# A nanobody against a Bacteriovoracales metallo-endopeptidase domain protein

A tyrosine on one of the target's helices marks this binding site, with leucine, alanine and tryptophan nearby and lysines and arginines around them. The target is a lysine-specific metallo-endopeptidase domain-containing protein from Bacteriovoracales, possibly just one domain of it, and the binder is a nanobody. All structures and binding outcomes here are computational estimates, and none has been measured.

Target sequence: MKYLVLLMLTLNANAAIFVSNTCSEDQKEMLIKDTQKSRADMKSIIKDLRQYKKQNPYMNNNIEKKINKAIVVMKCSLARTYWTKHKCVEPYGGAIAYTYAVIGKTVYITPSYWDYDIEGRQGIVLHELTHKCGTGDADYFWTHKPKDTNGTPWSDIADTYRYWQQNGTCIPELDC

Starting nanobody: EVQLVESGGGLVQAGGSLRLSCVASGITSNLDFAAWYRQPPGNERDWVATILDGDTFYADSVKGRFTVSRDNAKNTLYLQMNSLEPEDTATYYCWDDEREIWGQGTLVTVSS

Backbone model:
């Protein structure tokens, strides 16, 4: 049993994904898989965004600026998965998962996180990661597609990236 | 088979510099998405620096002293470490994100 605990700590480090012992072994395995999938999805979104620019060399400057910002947000969010720690915690104000803004390395996972399937969990974590990378909550895209909202570009709205992760990358002015 | 091999570790006095190399052998990614970690004696492996498709990111403890870079022609990731402190003593590991593999590590010892 003691060797199994040490192996699981090293196993978590083997994927460059850090999960606290406040999480159960099953929760650690799920968080590792969630993070691996999130990295793959962010790389795919970056690839899609670059393809949009390549295929549309004369696109509107305002649209191109938003695509460039989205690439920055995705690269920043992807980078943060390499040092982010995951800690399983008690309920906090109805939150499913949360981070402290720019200064913390930790994503706090509440019990409500486990009520979601892997796709739902991925969207929550990605949404929260983008907040450290220059997004806010001007809108949520559960019932409508991504758009500029109240003067906030869709590239600055965290839920744009959750939407893309779950539904595929689309540019509001082009093909959403 | 894909392997990552770190080199350039050694003993250095505080205030000194070292450059670590991480060479990818075999058919592998070009290290566009790669990172350096370190494991101090008796401690957990901790993040140092990341390169993501030309962008670089650093732990607060190494900002301004360490620089991560890549040489595409040599398929090599570098970590330039300046103004070394005894607290930088660790085994340094390279991580390739695309293949999800670690190197075997290179030991850096910084004497006071």
């Amino acid at each position: 049993m003691k060797y199994l605990v040490l192996l699981m700590l090293t196993l978590n480090a083997n994927a460059a994904i850090f999960v606290s012992n406040t999480c159960s072994e099953d929760q650690k395995e799920m968080l590792i898989k969630d993070t691996q999938k999130s990295r793959a999805d962010m790389k795919s979104i970056i690839k899609d965004l670059r393809q949009y620019k390549k295929q549309n060399p004369y696109m509107n400057n305002n649209i191109e600026k938003k695509i460039n910002k989205a690439i920055v947000v995705m690269k920043c969010s992807l980078a943060r998965t390499y040092w982010t720690k995951h800690k399983c915690v008690e309920p906090y104000g109805g939150a499913i998962a949360y981070t402290y803004a720019v200064i913390g390395k930790t994503v706090y996972i509440t019990p409500s996180y486990w009520d979601y399937d892997i796709e739902g969990r991925q969207g929550i974590v990605l949404h929260e990661l983008t907040h450290k990378c220059g997004t806010g909550d001007a809108d949520y895209f559960w019932t409508h597609k991504p758009k500029d909202t109240n003067g906030t570009p869709w590239s600055d709205i965290a839920d744009t990236y959750r939407y893309w992760q779950q539904n595929g990358t689309c540019i509001p002015e082009l093909d959403c | 088979e894909v392997q990552l091999v770190e080199s350039g570790g050694g003993l250095v006095q505080a205030g000194g510099s070292l450059r670590l190399s991480c060479v990818a052998s075999g058919i592998t990614s070009n290290l566009d998405f790669a990172a350096w970690y370190r494991q101090p004696p008796g401690n957990e492996r901790d993040w140092v620096a990341t390169i993501l498709d030309g962008d670089t990111f650093y732990a607060d403890s190494v900002k301004g002293r360490f620089t991560v870079s890549r040489d595409n022609a040599k398929n090599t990731l570098y970590l330039q470490m300046n103004s070394l402190e005894p607290e930088d003593t660790a085994t340094y590991y390279c991580w390739d994100d695309e293949r999800e593999i670690w190197g075997q590590g290179t030991l850096v010892t910084v004497s006071s």

Numbering runs sequentially along each chain and follows no antibody scheme. Each step makes its replacements in the current lead, the best design so far, and is judged against it.

## 1. F57W and D97Y

With F57W in CDR2 and D97Y in CDR3, predicted binding is weaker. In the starting design, Phe57 rests on the target's Cys76 and Ala79, while Asp97 forms a salt bridge with target Lys43 and both hydrogen-bonds to and lies against target Tyr82. The replacements add bulk and remove a negative charge. The variant cannot be placed reliably on the target, and neither change can be singled out. The starting design remains the current lead.

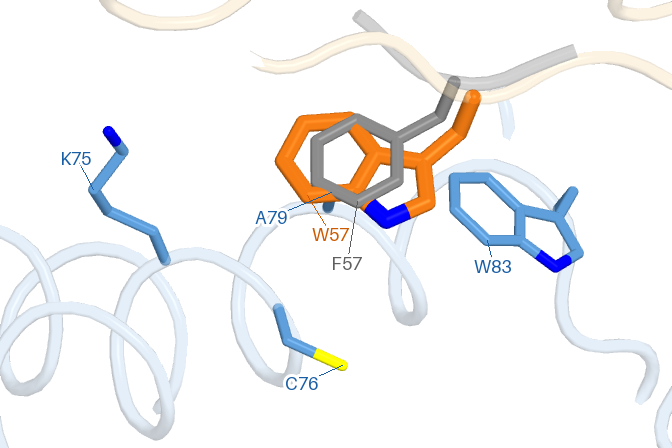
F57W near target Lys75, Cys76, Ala79 and Trp83, with the old side chain gray, the new one orange and target residues blue. Here and below, any dashes link polar atoms that lie close in one sampled model; a bond that most other predictions lack is treated as absent in the text.

## 2. D55Q

D55Q in CDR2 is predicted to weaken binding. The binder's Asp55 lies against target Lys75 and pairs with its positive charge. Glutamine can hydrogen-bond but cannot form a salt bridge, a plausible cause of the loss, though the modelled complex is too uncertain to show new contacts. Asp55 stays.

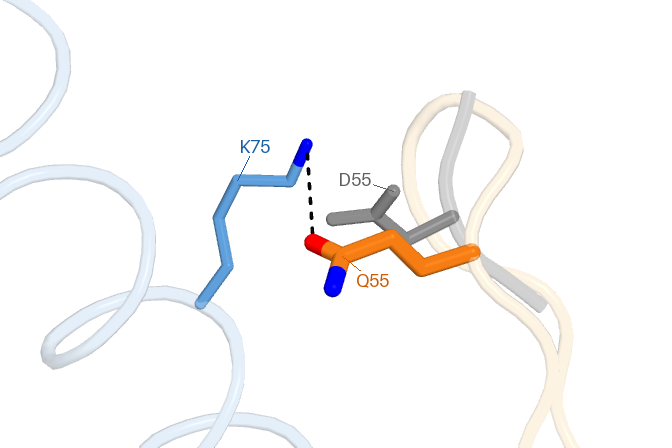
D55Q beside target Lys75.

## 3. W95N

Predicted affinity falls sharply with W95N in CDR3. The binder's Trp95 spreads its rings over Asn14, Ala15 and Ala16, near the target's N-terminus. Small, polar asparagine probably cannot cover that surface, and no dependable binding arrangement emerges. The current lead keeps its tryptophan.

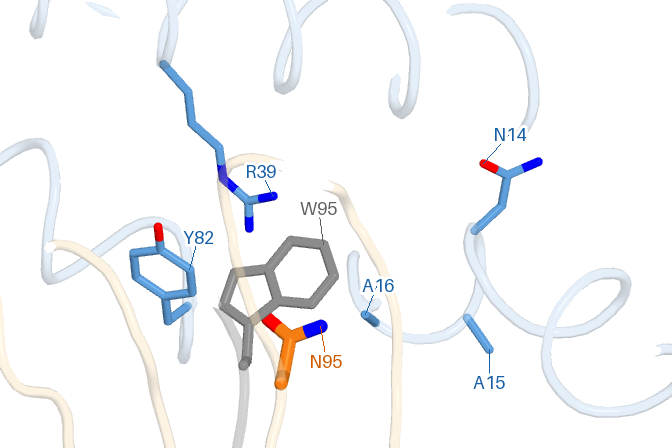
W95N with target Asn14, Ala15, Ala16, Arg39 and Tyr82.

## 4. F57D

F57D is predicted to be tolerated, with binding about the same. Phenylalanine sits against target Cys76 and Ala79, whereas aspartate only grazes Ala79 and Trp83. Such a drastic chemical change with so little effect suggests that this CDR2 ring contributes little. With nothing gained, Phe57 is retained.

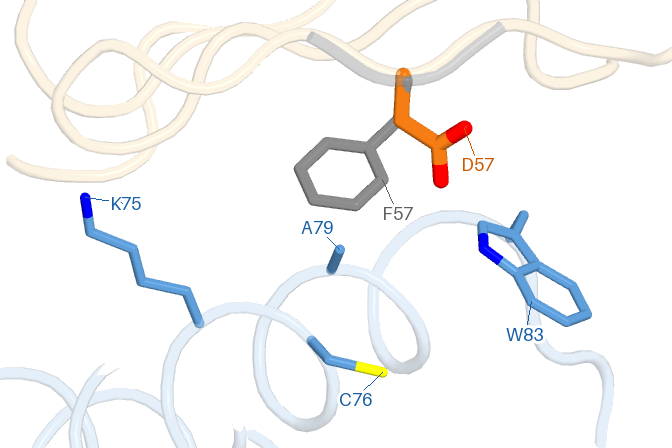
F57D among target Lys75, Cys76, Ala79 and Trp83.

## 5. T50R

The modelled interaction gets weaker with T50R in CDR2. Arginine touches target Tyr82, as threonine does, but the nanobody shifts. Its Asp53 now meets target Ile46, Asp97 gains a backbone hydrogen bond with Lys43, and Glu98 pairs with Lys47. Meanwhile, framework Tyr37 loses its packing on target Ala16 and Phe18 and its hydrogen bond to the Tyr82 backbone. A long, charged side chain seems to fit here only at the expense of that framework contact, and it is not kept.

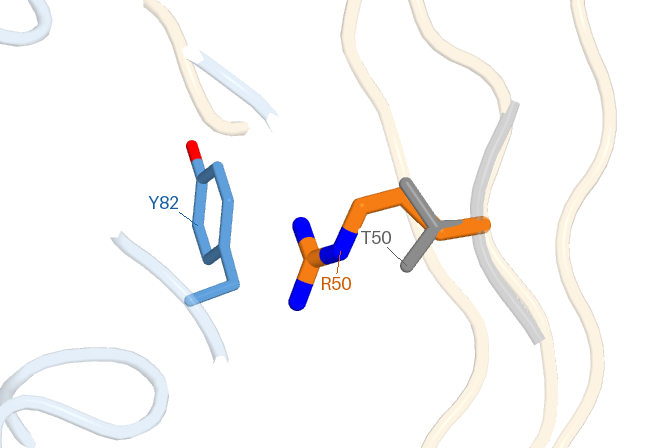
T50R at target Tyr82, with the old binder laid onto the new pose.

## 6. D55P

D55P is predicted to be severely damaging. Proline removes the binder's salt bridge to target Lys75, as glutamine does, and also constrains the CDR2 backbone. That constraint might account for the larger penalty, but there is no trustworthy model of the complex to confirm it. The current lead is unchanged.

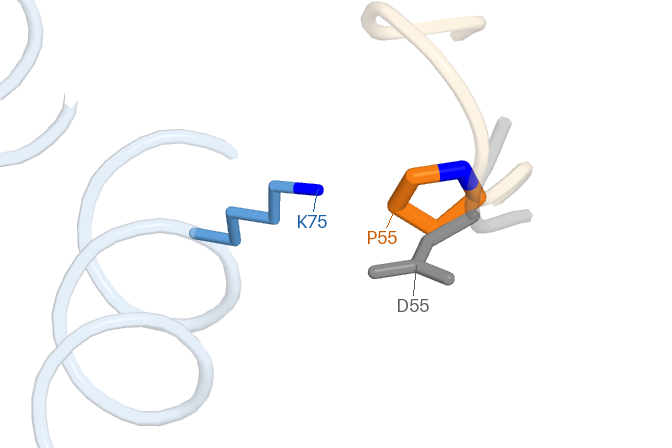
D55P next to target Lys75.

## 7. L52F

Replacing leucine with phenylalanine in CDR2, L52F, leaves predicted binding weaker. Leu52 nestles against target Leu78, Ala79 and Tyr82, while the larger ring keeps Leu78 but otherwise turns to Ile46 and Lys75. The binder's Phe33 picks up Tyr82 as Thr50 loses it. The backbone hydrogen bond between binder Asp53 and target Lys75 disappears, as does the bond from binder Glu100 to target Gln36. The ring appears to fit this patch poorly, and leucine stays.

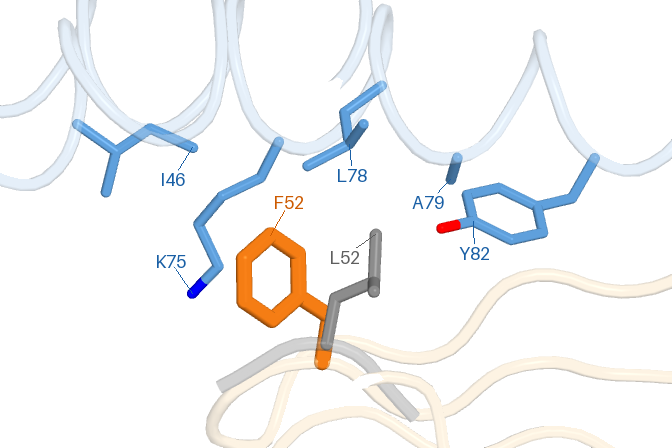
L52F with target Ile46, Lys75, Leu78, Ala79 and Tyr82.

## 8. F33M and D97N

Predicted affinity falls when F33M in CDR1 is combined with D97N. Flexible methionine extends the old contact with target Leu78 to Ala79 and Tyr82. Asparagine preserves the hydrogen bond and packing with Tyr82 but gives up the salt bridge to Lys43.

Elsewhere in the binder, Leu52 trades target Ala79 and Tyr82 for Lys75, Thr50 loses Tyr82, and Trp102 gains Asn12. Either the missing charge or the repacking could be responsible, and the pair is dropped.

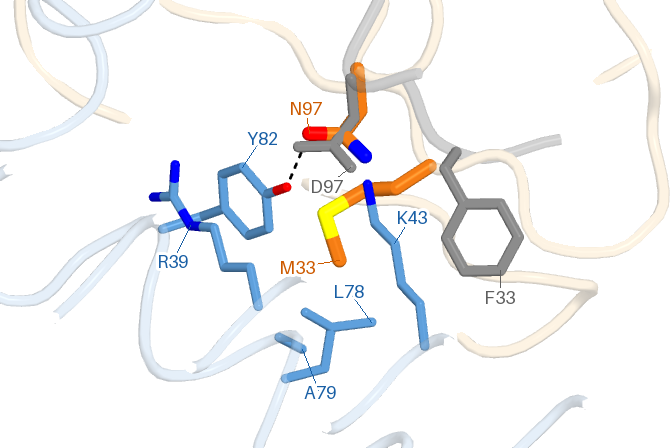
D97N and F33M with target Arg39, Lys43, Leu78, Ala79 and Tyr82.

## 9. D97P

With D97P, the modelled interaction gets much weaker. Proline offers neither a charge for target Lys43 nor a side-chain hydrogen bond for Tyr82, and it may distort CDR3. The variant's position on the target is uncertain, so these explanations rest on the old contacts. Asp97 remains.

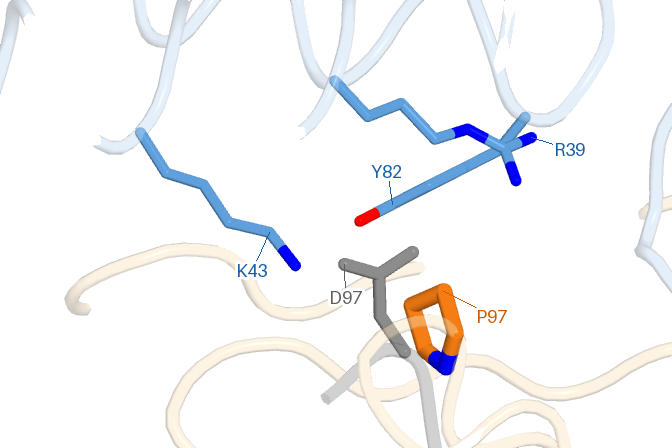
D97P near target Arg39, Lys43 and Tyr82, with the variant laid onto the earlier design's pose.

## 10. L52F and D97E

Together, L52F and D97E are predicted to weaken binding greatly. No credible complex results to compare with the old contacts of Leu52 on the target's hydrophobic patch and Asp97 on Lys43 and Tyr82. The penalty exceeds that of L52F alone, hinting that glutamate, despite its charge, is too long here, at least alongside Phe52. Neither replacement is adopted.

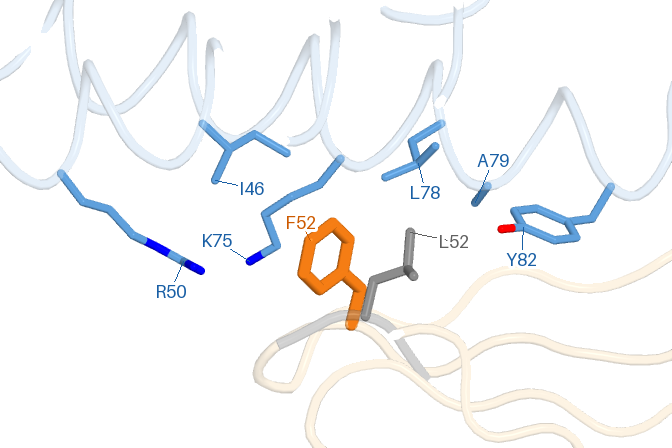
L52F amid target Ile46, Arg50, Lys75, Leu78, Ala79 and Tyr82.

## 11. D97N

On its own, D97N makes predicted binding far weaker. Asparagine is nearly the same shape as aspartate, so the result points to the charge that pairs with target Lys43, although the variant cannot be positioned with any certainty. The penalty is smaller in step 8, so Met33 may partly compensate there. The starting design is still the current lead.

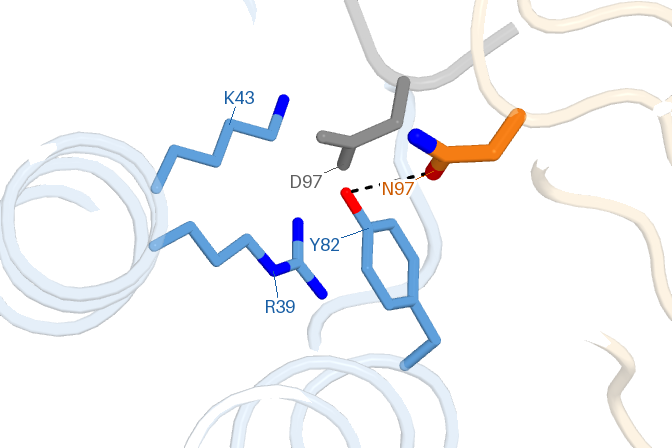
D97N with target Arg39, Lys43 and Tyr82.

## 12. D53Q

D53Q in CDR2 is predicted to strengthen binding. Aspartate has a salt bridge to target Arg50 and a backbone hydrogen bond with Lys75, and glutamine keeps only the packing against Lys75. Elsewhere, binder Leu52 gains contact with Lys75, and Asp97 adds a backbone hydrogen bond with Lys43. The loop may settle more comfortably, but the contacts do not clearly explain the gain. This variant becomes the current lead.

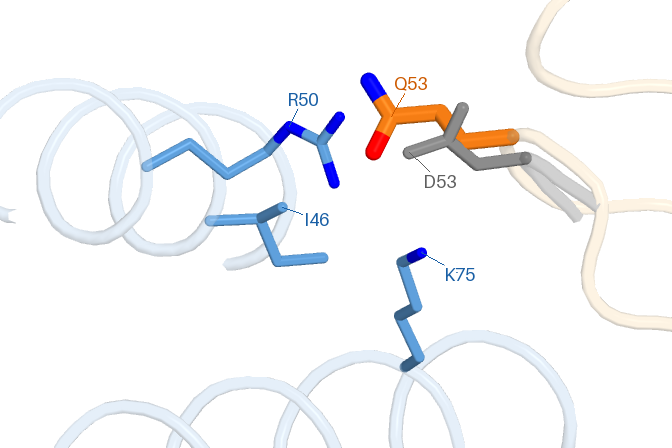
D53Q near target Ile46, Arg50 and Lys75.

## 13. T50L

Predicted affinity rises with T50L. Threonine touches only target Tyr82, while leucine also reaches Ala79, and the binder's Gln53 now hydrogen-bonds to Arg50. In exchange, binder Trp47 and Leu52 lose Tyr82, and Asp97 loses its backbone bond with Lys43. Taken with the arginine result, this suggests that a medium-sized, nonpolar side chain suits this face of the helix. Leu50 joins Gln53 in the current lead.

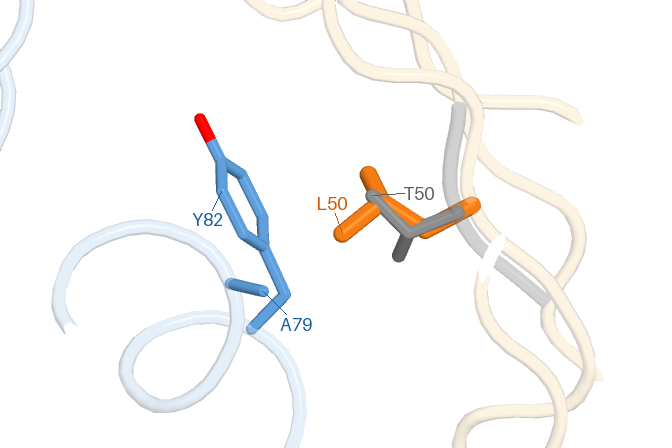
T50L with target Ala79 and Tyr82.

## 14. D55S and W95Q

The combination of D55S and W95Q is predicted to be highly damaging. Serine cannot keep the salt bridge to target Lys75, and glutamine lacks the broad rings that cover Asn14, Ala15 and Ala16. The modelled arrangement is unreliable and the effects cannot be separated, though both positions are also sensitive when changed singly. The current lead stands.

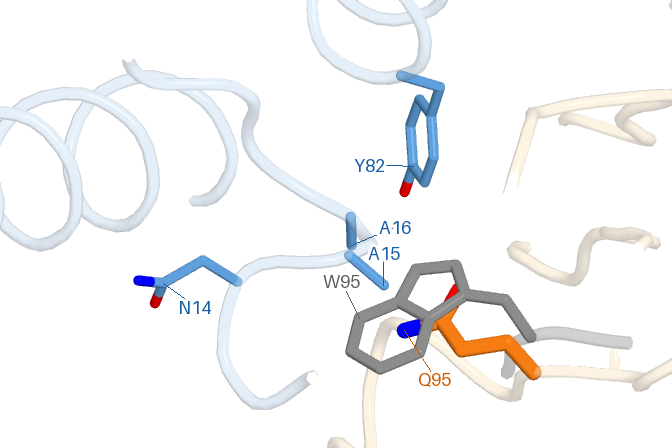
W95Q near target Asn14, Ala15, Ala16 and Tyr82.

## 15. D55A and D97Y

Predicted binding is much weaker with D55A and D97Y. In the current lead, Asp55 pairs with target Lys75, and Asp97 pairs with Arg39 and Lys43 while holding Tyr82. Alanine and tyrosine would leave those positive groups without their partners, a likely reason that no convincing complex is found. Both aspartates are kept.

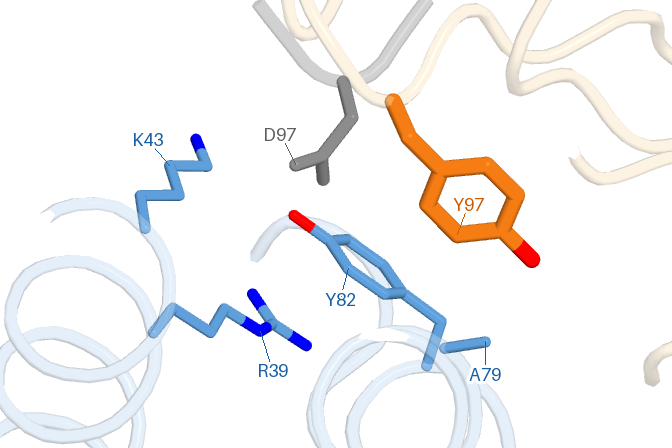
D97Y with target Arg39, Lys43, Ala79 and Tyr82.

## 16. L52I and E100Q

L52I in CDR2, together with E100Q in CDR3, is predicted to be advantageous. Isoleucine touches the same target residues as leucine, Lys75, Leu78 and Ala79, and glutamine preserves the hydrogen bond to target Gln36. Binder Trp95 loses its contact with Asn14. Subtler packing or the removal of an unneeded charge could help, but the contacts reveal no cause and neither replacement can take the credit alone. Both are carried forward.

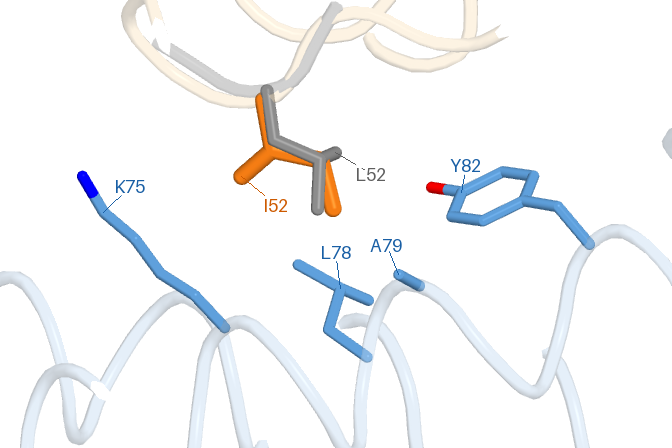
L52I with target Lys75, Leu78, Ala79 and Tyr82.

## The resulting design

The best design carries T50L, L52I, D53Q and E100Q. Its predicted binding is far stronger than that of the starting nanobody, and its interface is modelled with confidence.

Final nanobody: EVQLVESGGGLVQAGGSLRLSCVASGITSNLDFAAWYRQPPGNERDWVALIIQGDTFYADSVKGRFTVSRDNAKNTLYLQMNSLEPEDTATYYCWDDERQIWGQGTLVTVSS

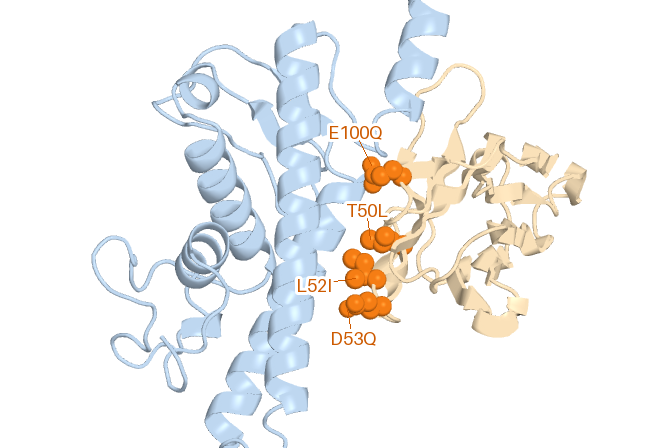
The whole final complex, with the target pale blue, the binder pale orange and side chains that differ from the start as orange spheres.

## What this target wants

The predictions favor aliphatic side chains against the target helix bearing Leu78, Ala79 and Tyr82: leucine at binder position 50, and isoleucine or leucine at 52. They also favor tryptophan at 95, which in the final model covers target Ala15, Ala16 and Tyr82.

Negative charge is favored selectively. Binder Asp97 serves target Arg39, Lys43 and Tyr82, and Asp55 serves Lys75. Neutral glutamine does better at 53, facing Arg50, and is compatible with position 100, facing Gln36. Position 57 appears permissive.

Binder Phe33 touches target Lys43 and Leu78, but is never changed alone. The framework contributes untested contacts: Tyr37 with target Ala16, Phe18 and Tyr82, Asp46 with Lys85 and Lys105, Trp47 with Trp83, and Trp102 with Asn12 and Ala16.

The predictions argue against arginine at 50, phenylalanine at 52, smaller polar residues at 95, and proline or any other loss of charge at 55 or 97.